User: The target is a response regulator transcription factor from Burkholderiales.

Target sequence: MQAIASPSSLKVFLVDDSPLICQRLSTLLGAIPGVQVIGTAATQDEARQLESNHADVAIVDMQLRDGSGINVLRNISASGRAIVPIVLTNYADAQFRRQCLQEGARFFFDKSTEFGRVRDTIRQMAEARSAGHPGASS

Starting nanobody, numbered sequentially along the chain: QVQLVESGGGLVQPGGRLRLSCAASGFTGSIAMMQWYRQSPGTERELVAAILVENGLTDYGDSVKGRFTISRDNAKTTVYLEMNSLKPEDTATYYCSADYDYDNYWGRGTQVTVSS

In silico complex, binder last:
């Protein structure tokens, strides 16, 4: 079967060391038209490889085995790539939230209460990408 | 209406065991994920355990790894939390949560108290 002519998909990668969360997010986001989950990373080093792979969005957990996820945010910011960082974490303390936003997170979501808001945010980005002017209707 | 009902909490001595249950009812479709959270007064809610209902993949909070086990029944409508080697710091209200239709649903909680 021939692939449809190159519609630009929103390319998302996940940075989380929980296989359960990565599987849940991949299933959830992969069902959205125009969204492609291009990979998962459990470490900041693995995340760097995905950052160079033409990603549009990173969904980042702040507690990673090899260090804090804050370094993933700093690496994205330093890279100059147009990657939108979304934090999704169980550690949602207000001071830490402010730090993540200062380090370049565009969105910050609590895993325990806001899983659906991650999906809605990604869907809106994908719609914006394909439509050109979706902000007027939101 | 959807409902999650926790049971099995109680008072137990350090080193003891408890088994919590969470019965889900009123859900007309499949629940994607079920979870246990806990909260002590003055603290933030903490993830204890999670299970993907479809395939049984699990995850645990660091403070309970190796001591607690999440599981589900064959009908995938009840989840359990098997709690072993209980410590005073495990004292909390334990809440069941379900990821269903892109929303999170919560039970009312069951109290676990670990003291000598």
């Amino acid at each position: 079967m021939q692939a449809i002519a190159s519609p630009s998909s929103l390319k998302v990668f996940l940075v989380d060391d929980s296989p359960l969360i990565c599987q849940r997010l991949s299933t959830l986001l992969g069902a959205i038209p125009g969204v492609q989950v291009i990979g998962t990373a459990a470490t900041q080093d693995e995340a760097r490889q995905l950052e160079s792979n033409h990603a549009d969005v990173a969904i980042v957990d702040m507690q990673l085995r090899d260090g804090s996820g804050i370094n993933v945010l700093r690496n994205i910011s330093a890279s100059g790539r147009a990657i939108v960082p979304i934090v999704l974490t169980n550690y949602a303390d207000a001071q830490f939230r402010r730090q993540c936003l200062q380090e370049g997170a565009r969105f910050f979501f609590d895993k325990s209460t806001e899983f659906g808001r991650v999906r809605d945010t990604i869907r809106q980005m994908a719609e914006a990408r394909s439509a050109g002017h979706p902000g007027a209707s939101s | 209406q959807v409902q999650l009902v926790e049971s099995g909490g109680g008072l137990v001595q350090p080193g003891g065991r408890l088994r919590l249950s969470c019965a889900a009812s009123g859900f007309t479709g499949s629940i994607a994920m079920m979870q246990w959270y806990r909260q002590s007064p003055g603290t933030e809610r903490e993830l204890v355990a999670a299970i993907l209902v479809e395939n049984g993949l699990t995850d645990y909070g660091d403070s309970v790894k190796g001591r607690f086990t999440i599981s589900r029944d064959n009908a995938k409508t009840t989840v359990y939390l098997e709690m072993n080697s209980l410590k005073p710091e495990d004292t909390a209200t334990y809440y069941c949560s379900a990821d269903y239709d892109y929303d999170n649903y919560w039970g009312r909680g069951t109290q676990v108290t670990v003291s000598s």

Expert: Every structure and binding effect described here is a computational prediction, not a measurement.

User: Is Leu57Ile in the binder's CDR2 predicted to harm or help the complex?

Expert: It is predicted to harm it. Leu57 rests against target Pro19 and Leu20, while the isoleucine variant cannot be placed reliably. Both side chains are hydrophobic, so shape may be the problem, since isoleucine branches closer to the backbone. The starting design remains the baseline.

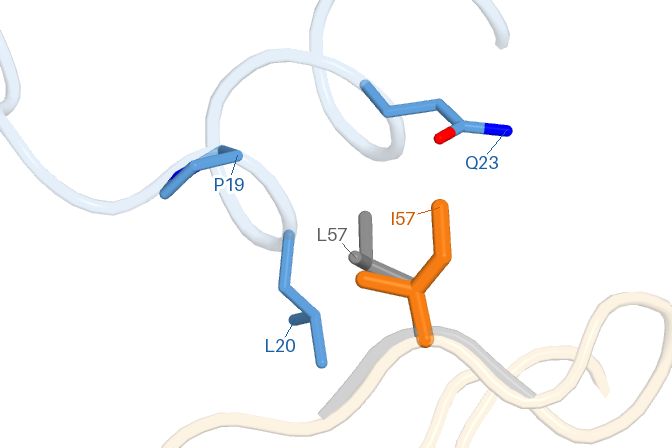
Leu57Ile laid onto the earlier pose near target Pro19, Leu20 and Gln23, with the old side chain gray, the new one orange and target residues blue. Here and below, any dashes link polar atoms that lie close in one sampled model; the description keeps to bonds found in a majority of the models.

User: In the model, do Ala50Thr and Thr58Pro, both in CDR2, tighten or loosen the complex?

Expert: They loosen the modelled complex. Ala50 sits against target Leu20, which Thr58 only grazes, and the variant has no dependable pose. Threonine could crowd that leucine or proline could distort the backbone, but their effects cannot be separated.

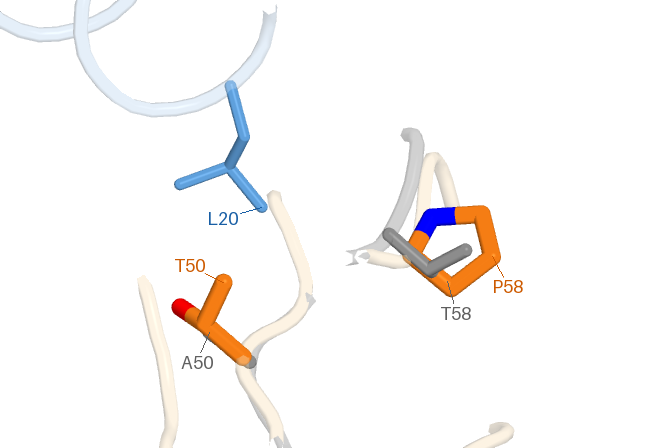
Ala50Thr and Thr58Pro laid onto the earlier pose beside target Leu20.

User: Do Asp99Phe and Asn104Gly in CDR3 sacrifice binding strength?

Expert: Yes, predicted strength drops, and the binder's placement becomes uncertain. Phenylalanine cannot keep Asp99's salt bridge to target Arg24, and glycine removes a side chain that brushes target Ser112 through Phe115. Either change could be responsible.

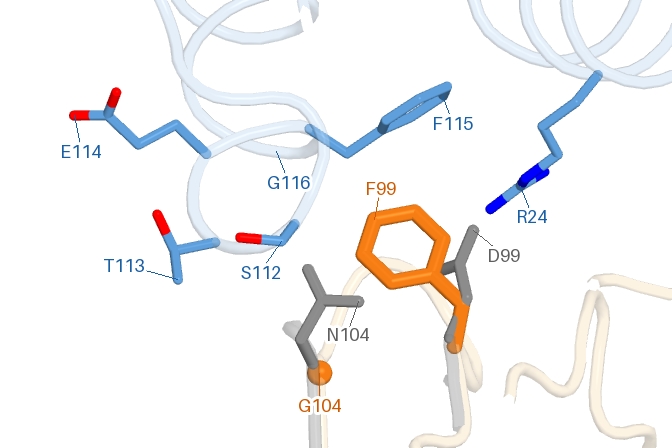
Asp99Phe and Asn104Gly laid onto the earlier pose, with target Arg24 and Ser112 through Gly116.

User: Explain what Asp99Glu and Tyr102Phe in CDR3 do to binding.

Expert: They greatly enhance predicted binding, and this variant becomes the baseline. Glu99 keeps the salt bridge to target Arg24, and its longer side chain also reaches target Phe115. Phe102 lies against target Leu28 and Arg119, as the tyrosine does. Extra reach with the same charge is a plausible benefit, though neither replacement can be credited alone.

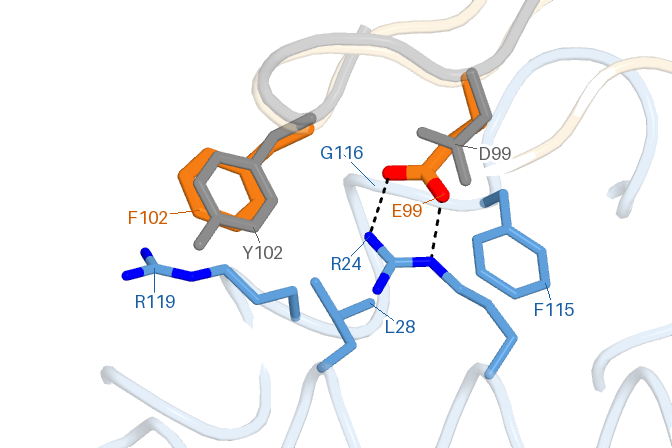
Asp99Glu and Tyr102Phe with target Arg24, Leu28, Phe115, Gly116 and Arg119.

User: Is Asp59Ile in CDR2 harmful or helpful?

Expert: Very harmful, by prediction. Asp59 hydrogen-bonds to target Ser18 and touches target Leu20, whereas the variant finds no convincing pose. Isoleucine might seem a good neighbor for leucine, but its side chain cannot hydrogen-bond, which may explain the loss.

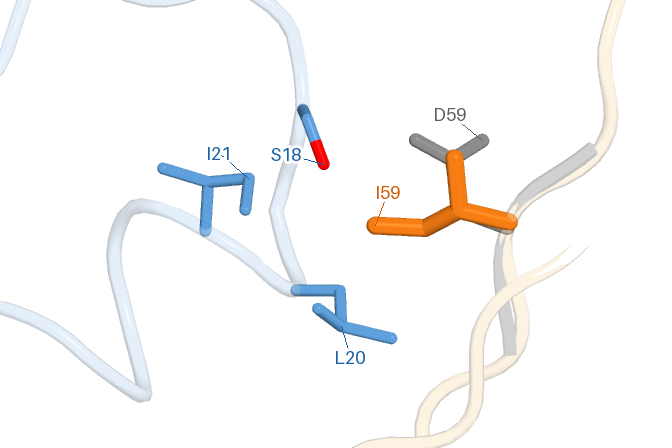
Asp59Ile laid onto the earlier pose near target Ser18, Leu20 and Ile21.

User: Do Leu52Phe in CDR2 and Phe102Arg in CDR3 tighten or loosen the modelled complex?

Expert: They loosen it greatly in the model, leaving no trustworthy pose. Leu52 nestles among target Leu20, Gln23 and Arg24, where a ring may not fit. Arginine at binder position 102 could also repel target Arg119, which Phe102 touches. This pair cannot tell those possibilities apart.

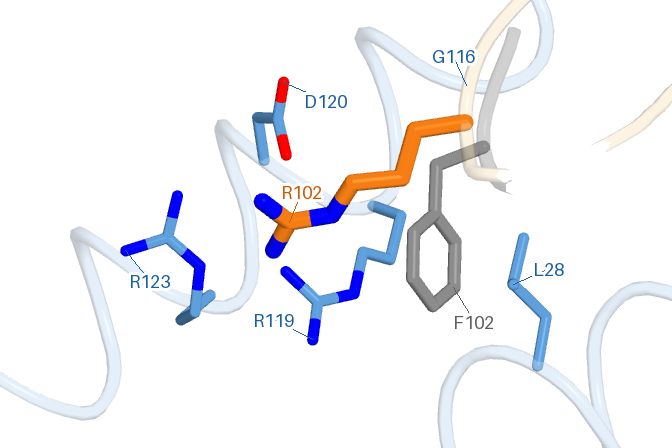
Phe102Arg laid onto the earlier pose, with target Leu28, Gly116, Arg119, Asp120 and Arg123.

User: Does Leu52Phe alone sacrifice strength?

Expert: Yes, a great deal of predicted strength is lost. The binder again cannot be placed reliably, so this replacement does damage without Arg102. The space that leucine fills beside target Leu20, Gln23 and Arg24 probably suits a broad, rigid ring poorly.

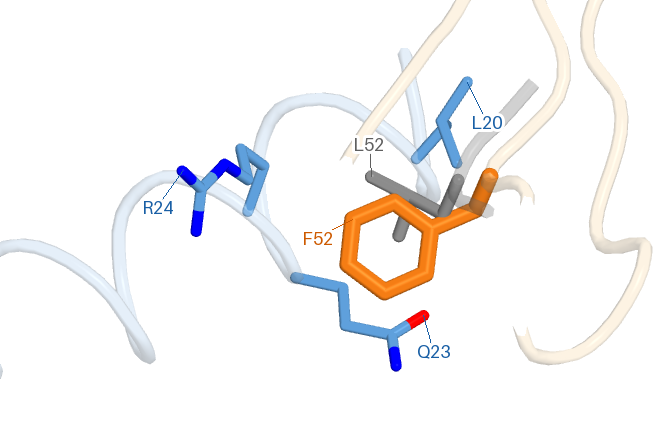
Leu52Phe with target Leu20, Gln23 and Arg24.

User: Explain what Ala50Val in CDR2 does to binding.

Expert: It severely impairs predicted binding. Valine still touches target Leu20, and binder Phe102 even gains a backbone-to-backbone hydrogen bond with target Gly116, so the contacts do not explain the decline. Since the Thr50 variant also fares poorly, there may be little room for a branched side chain here.

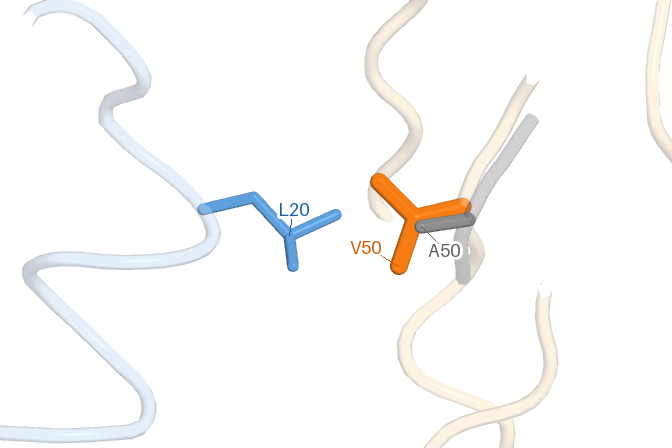
Ala50Val beside target Leu20.

User: Are Asp59Asn in CDR2 and Phe102Tyr in CDR3 harmful or helpful?

Expert: They are predicted to be very harmful, with no credible pose. Asparagine removes the charge from the binder's partner for target Ser18, and tyrosine restores a hydroxyl near target Leu28 and Arg119. A preference for an acid at position 59 would fit the isoleucine result too, but tyrosine may share the blame.

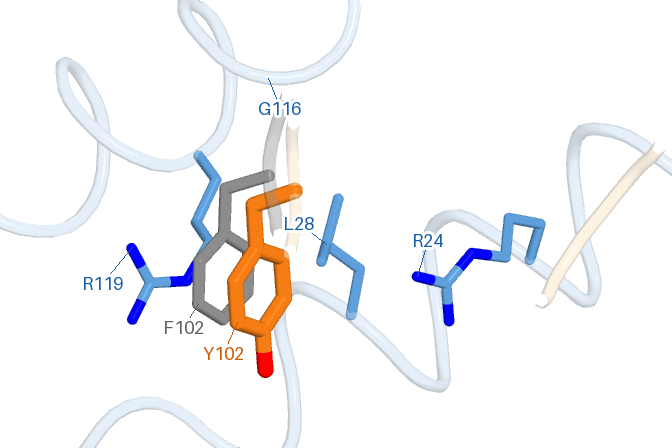
Phe102Tyr with target Arg24, Leu28, Gly116 and Arg119.

User: In the model, does Phe102Asn tighten or loosen the complex?

Expert: Neither; the modelled complex holds about as well as before. The smaller, polar asparagine keeps contact with target Arg119 but gives up target Leu28, which suggests that a ring is not essential here. The baseline keeps Phe102.

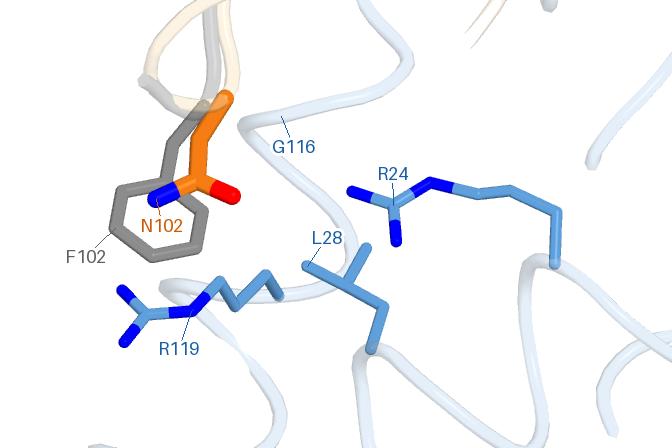
Phe102Asn with target Arg24, Leu28, Gly116 and Arg119.

User: Does Ile31Pro in CDR1 sacrifice binding strength?

Expert: No, predicted strength improves, and Pro31 joins the baseline. Neither residue touches the target consistently, but new contacts appear elsewhere: binder Met33 meets target Ile21, binder Tyr37 meets target Asn90, and binder Phe102 meets target Leu29. Proline restricts the backbone, so it may help indirectly by settling the loop.

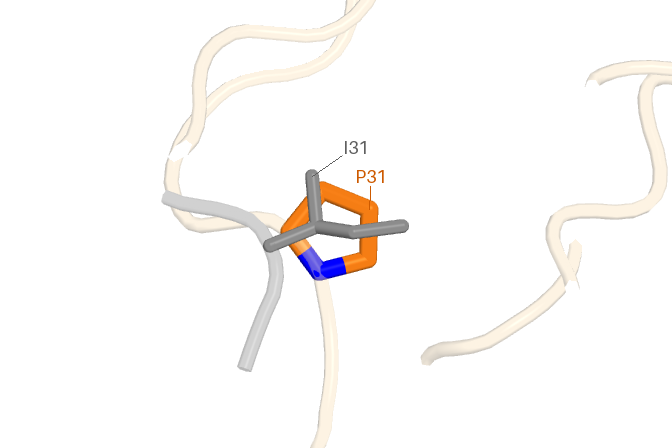
Ile31Pro, with no target residue close enough to be drawn.

User: Explain what Leu52Asn in CDR2 does to binding.

Expert: It impairs predicted binding. Asparagine stays against target Leu20 and hydrogen-bonds to target Gln23, but loses leucine's contact with target Arg24. Binder Phe102 also parts from target Ile32. The new hydrogen bond apparently does not make up for leucine's nonpolar fit.

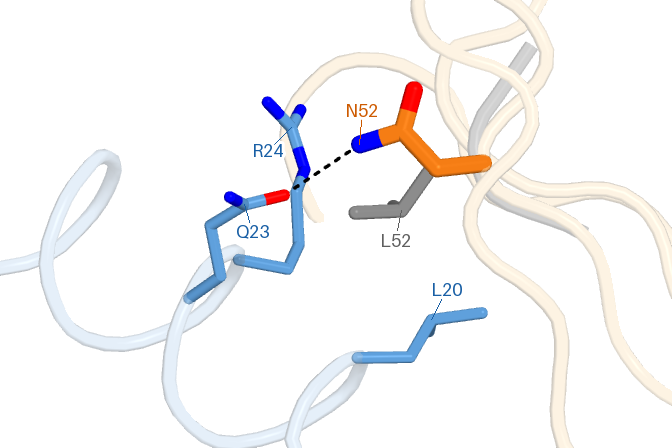
Leu52Asn with target Leu20, Gln23 and Arg24.

User: Are Leu57His in CDR2 and Phe102Leu in CDR3 harmful or helpful?

Expert: Very harmful in the prediction, which gives no reliable pose. Histidine puts a polar ring where leucine meets target Pro19 and Leu20. Leu102 replaces a ring that now touches target Leu28, Leu29, Ile32, Phe115 and Arg119. The earlier tolerance of Asn102 points toward histidine as the cause, but that comes from a different baseline.

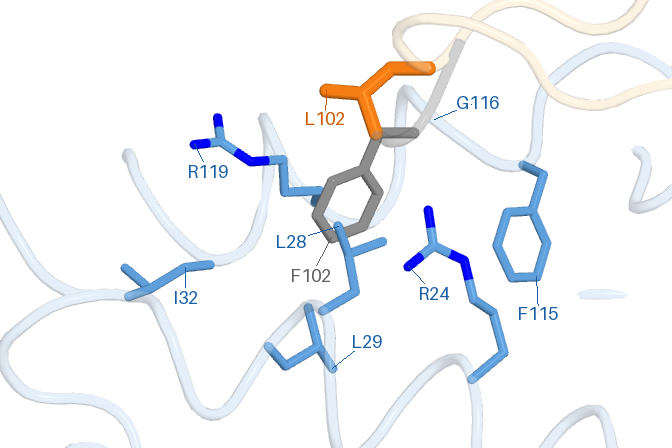
Phe102Leu with target Arg24, Leu28, Leu29, Ile32, Phe115, Gly116 and Arg119.

User: Do Ser97Ala and Tyr100Asp in CDR3 tighten or loosen the modelled complex?

Expert: They tighten it in the model, and both enter the baseline. Ala97 loses serine's faint contact with target Ser112, while Asp100 just skims target Arg24, where tyrosine has no lasting contact.

The larger changes are nearby. Binder Asp101 gains a salt bridge to target Arg24 and contact with target Leu28, and binder Asn104 hydrogen-bonds to the backbone of target Lys111. Binder Phe102 leaves target Leu28, Leu29 and Ile32. The loop seems to rearrange in favor of polar contacts, though which replacement drives this is unknown.

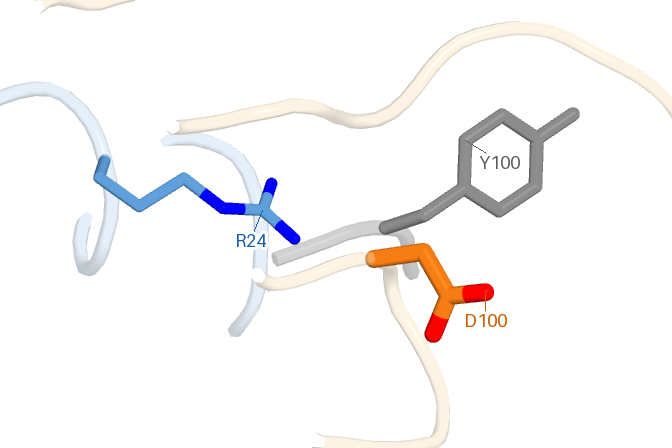
Tyr100Asp near target Arg24.

User: Do Leu57Phe in CDR2 and Asn104Tyr in CDR3 sacrifice strength?

Expert: Yes, predicted strength falls sharply. Phe57 touches target Pro19 as well as Leu20, which leucine now contacts alone. Tyr104 leans on target Phe115 but loses asparagine's hydrogen bonds to the backbone of target Lys111, Ser112, Glu114 and Phe115. Binder Asp101 also loses its salt bridge to target Arg24. New contacts, such as binder Phe102 with target Leu28, apparently cannot offset these losses, although Phe57 may also contribute to the decline.

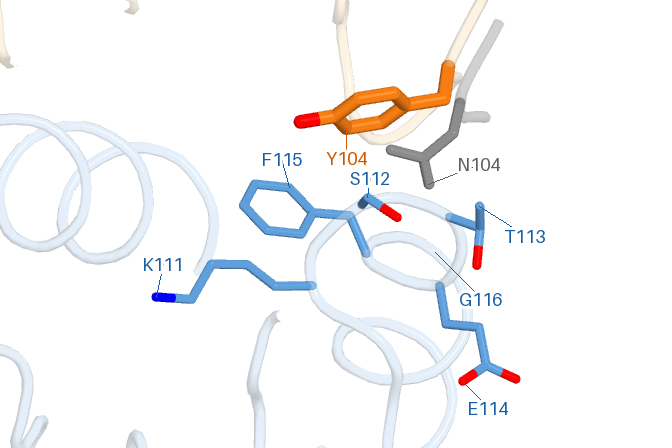
Asn104Tyr with target Lys111 through Gly116.

User: Explain what Ala50Val and Asn55Gln in CDR2 do to binding.

Expert: They strongly impair predicted binding. Val50 still meets target Leu20, but the longer Gln55 only brushes target Gln23, losing asparagine's hydrogen bond. Binder Met33 slips off target Leu20, and binder Asn104 loses its bond to target Lys111. Valine is damaging alone in an earlier baseline, so glutamine's share is unclear.

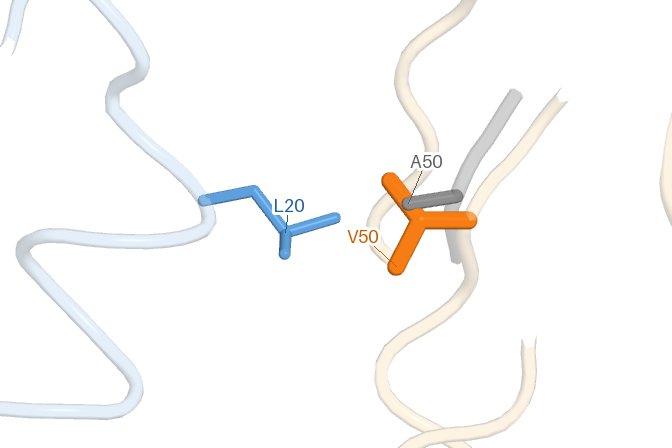
Ala50Val beside target Leu20.

User: Are Asp101Val and Asn104Ala in CDR3 harmful or helpful?

Expert: They are predicted to be very harmful, and the pose becomes uncertain. Valine cannot form Asp101's salt bridge to target Arg24, and alanine lacks the amide that Asn104 offers the target backbone around Ser112. Either loss could matter.

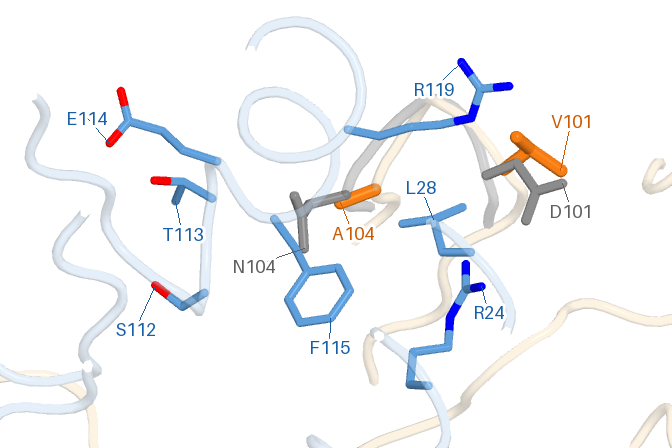
Asp101Val and Asn104Ala with target Arg24, Leu28, Ser112 through Phe115, and Arg119.

User: Which design is best overall, and what does this target want from a binder?

Expert: The best carries Ile31Pro, Ser97Ala, Asp99Glu, Tyr100Asp and Tyr102Phe. It is predicted to bind far better than the start, with a confidently modelled interface.

Final sequence: QVQLVESGGGLVQPGGRLRLSCAASGFTGSPAMMQWYRQSPGTERELVAAILVENGLTDYGDSVKGRFTISRDNAKTTVYLEMNSLKPEDTATYYCAAEDDFDNYWGRGTQVTVSS

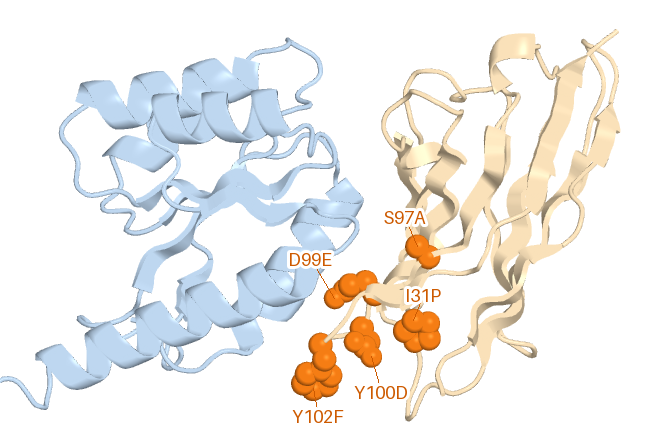
The whole final complex, with the target pale blue, the binder pale orange and side chains that differ from the start as orange spheres.

The predictions favor a close nonpolar fit around target Leu20, made by binder Met33, a small Ala50, and leucines at 52 and 57. Beside this patch, binder Asp59 and Asn55 hydrogen-bond to target Ser18 and Gln23.

They also favor acids facing target Arg24, supplied by binder Glu99 and Asp101, and a compact amide at binder position 104 to bond with the target backbone from Lys111 to Phe115. In the framework, binder Tyr37 hydrogen-bonds to target Asn90, binder Arg45 pairs with target Asp110, and binder Trp106 engages target Ser112, though no variant tests these positions. Proline at binder position 31 seems to help indirectly, while position 102 appears less dependent on a ring.

The predictions argue against enlarging binder Ala50, exchanging Leu52 or Leu57 for the side chains tried, removing the acids at 59, 99 or 101, and replacing Asn104. The evidence for positions 99, 101 and 104 comes only from paired replacements, so it is less certain.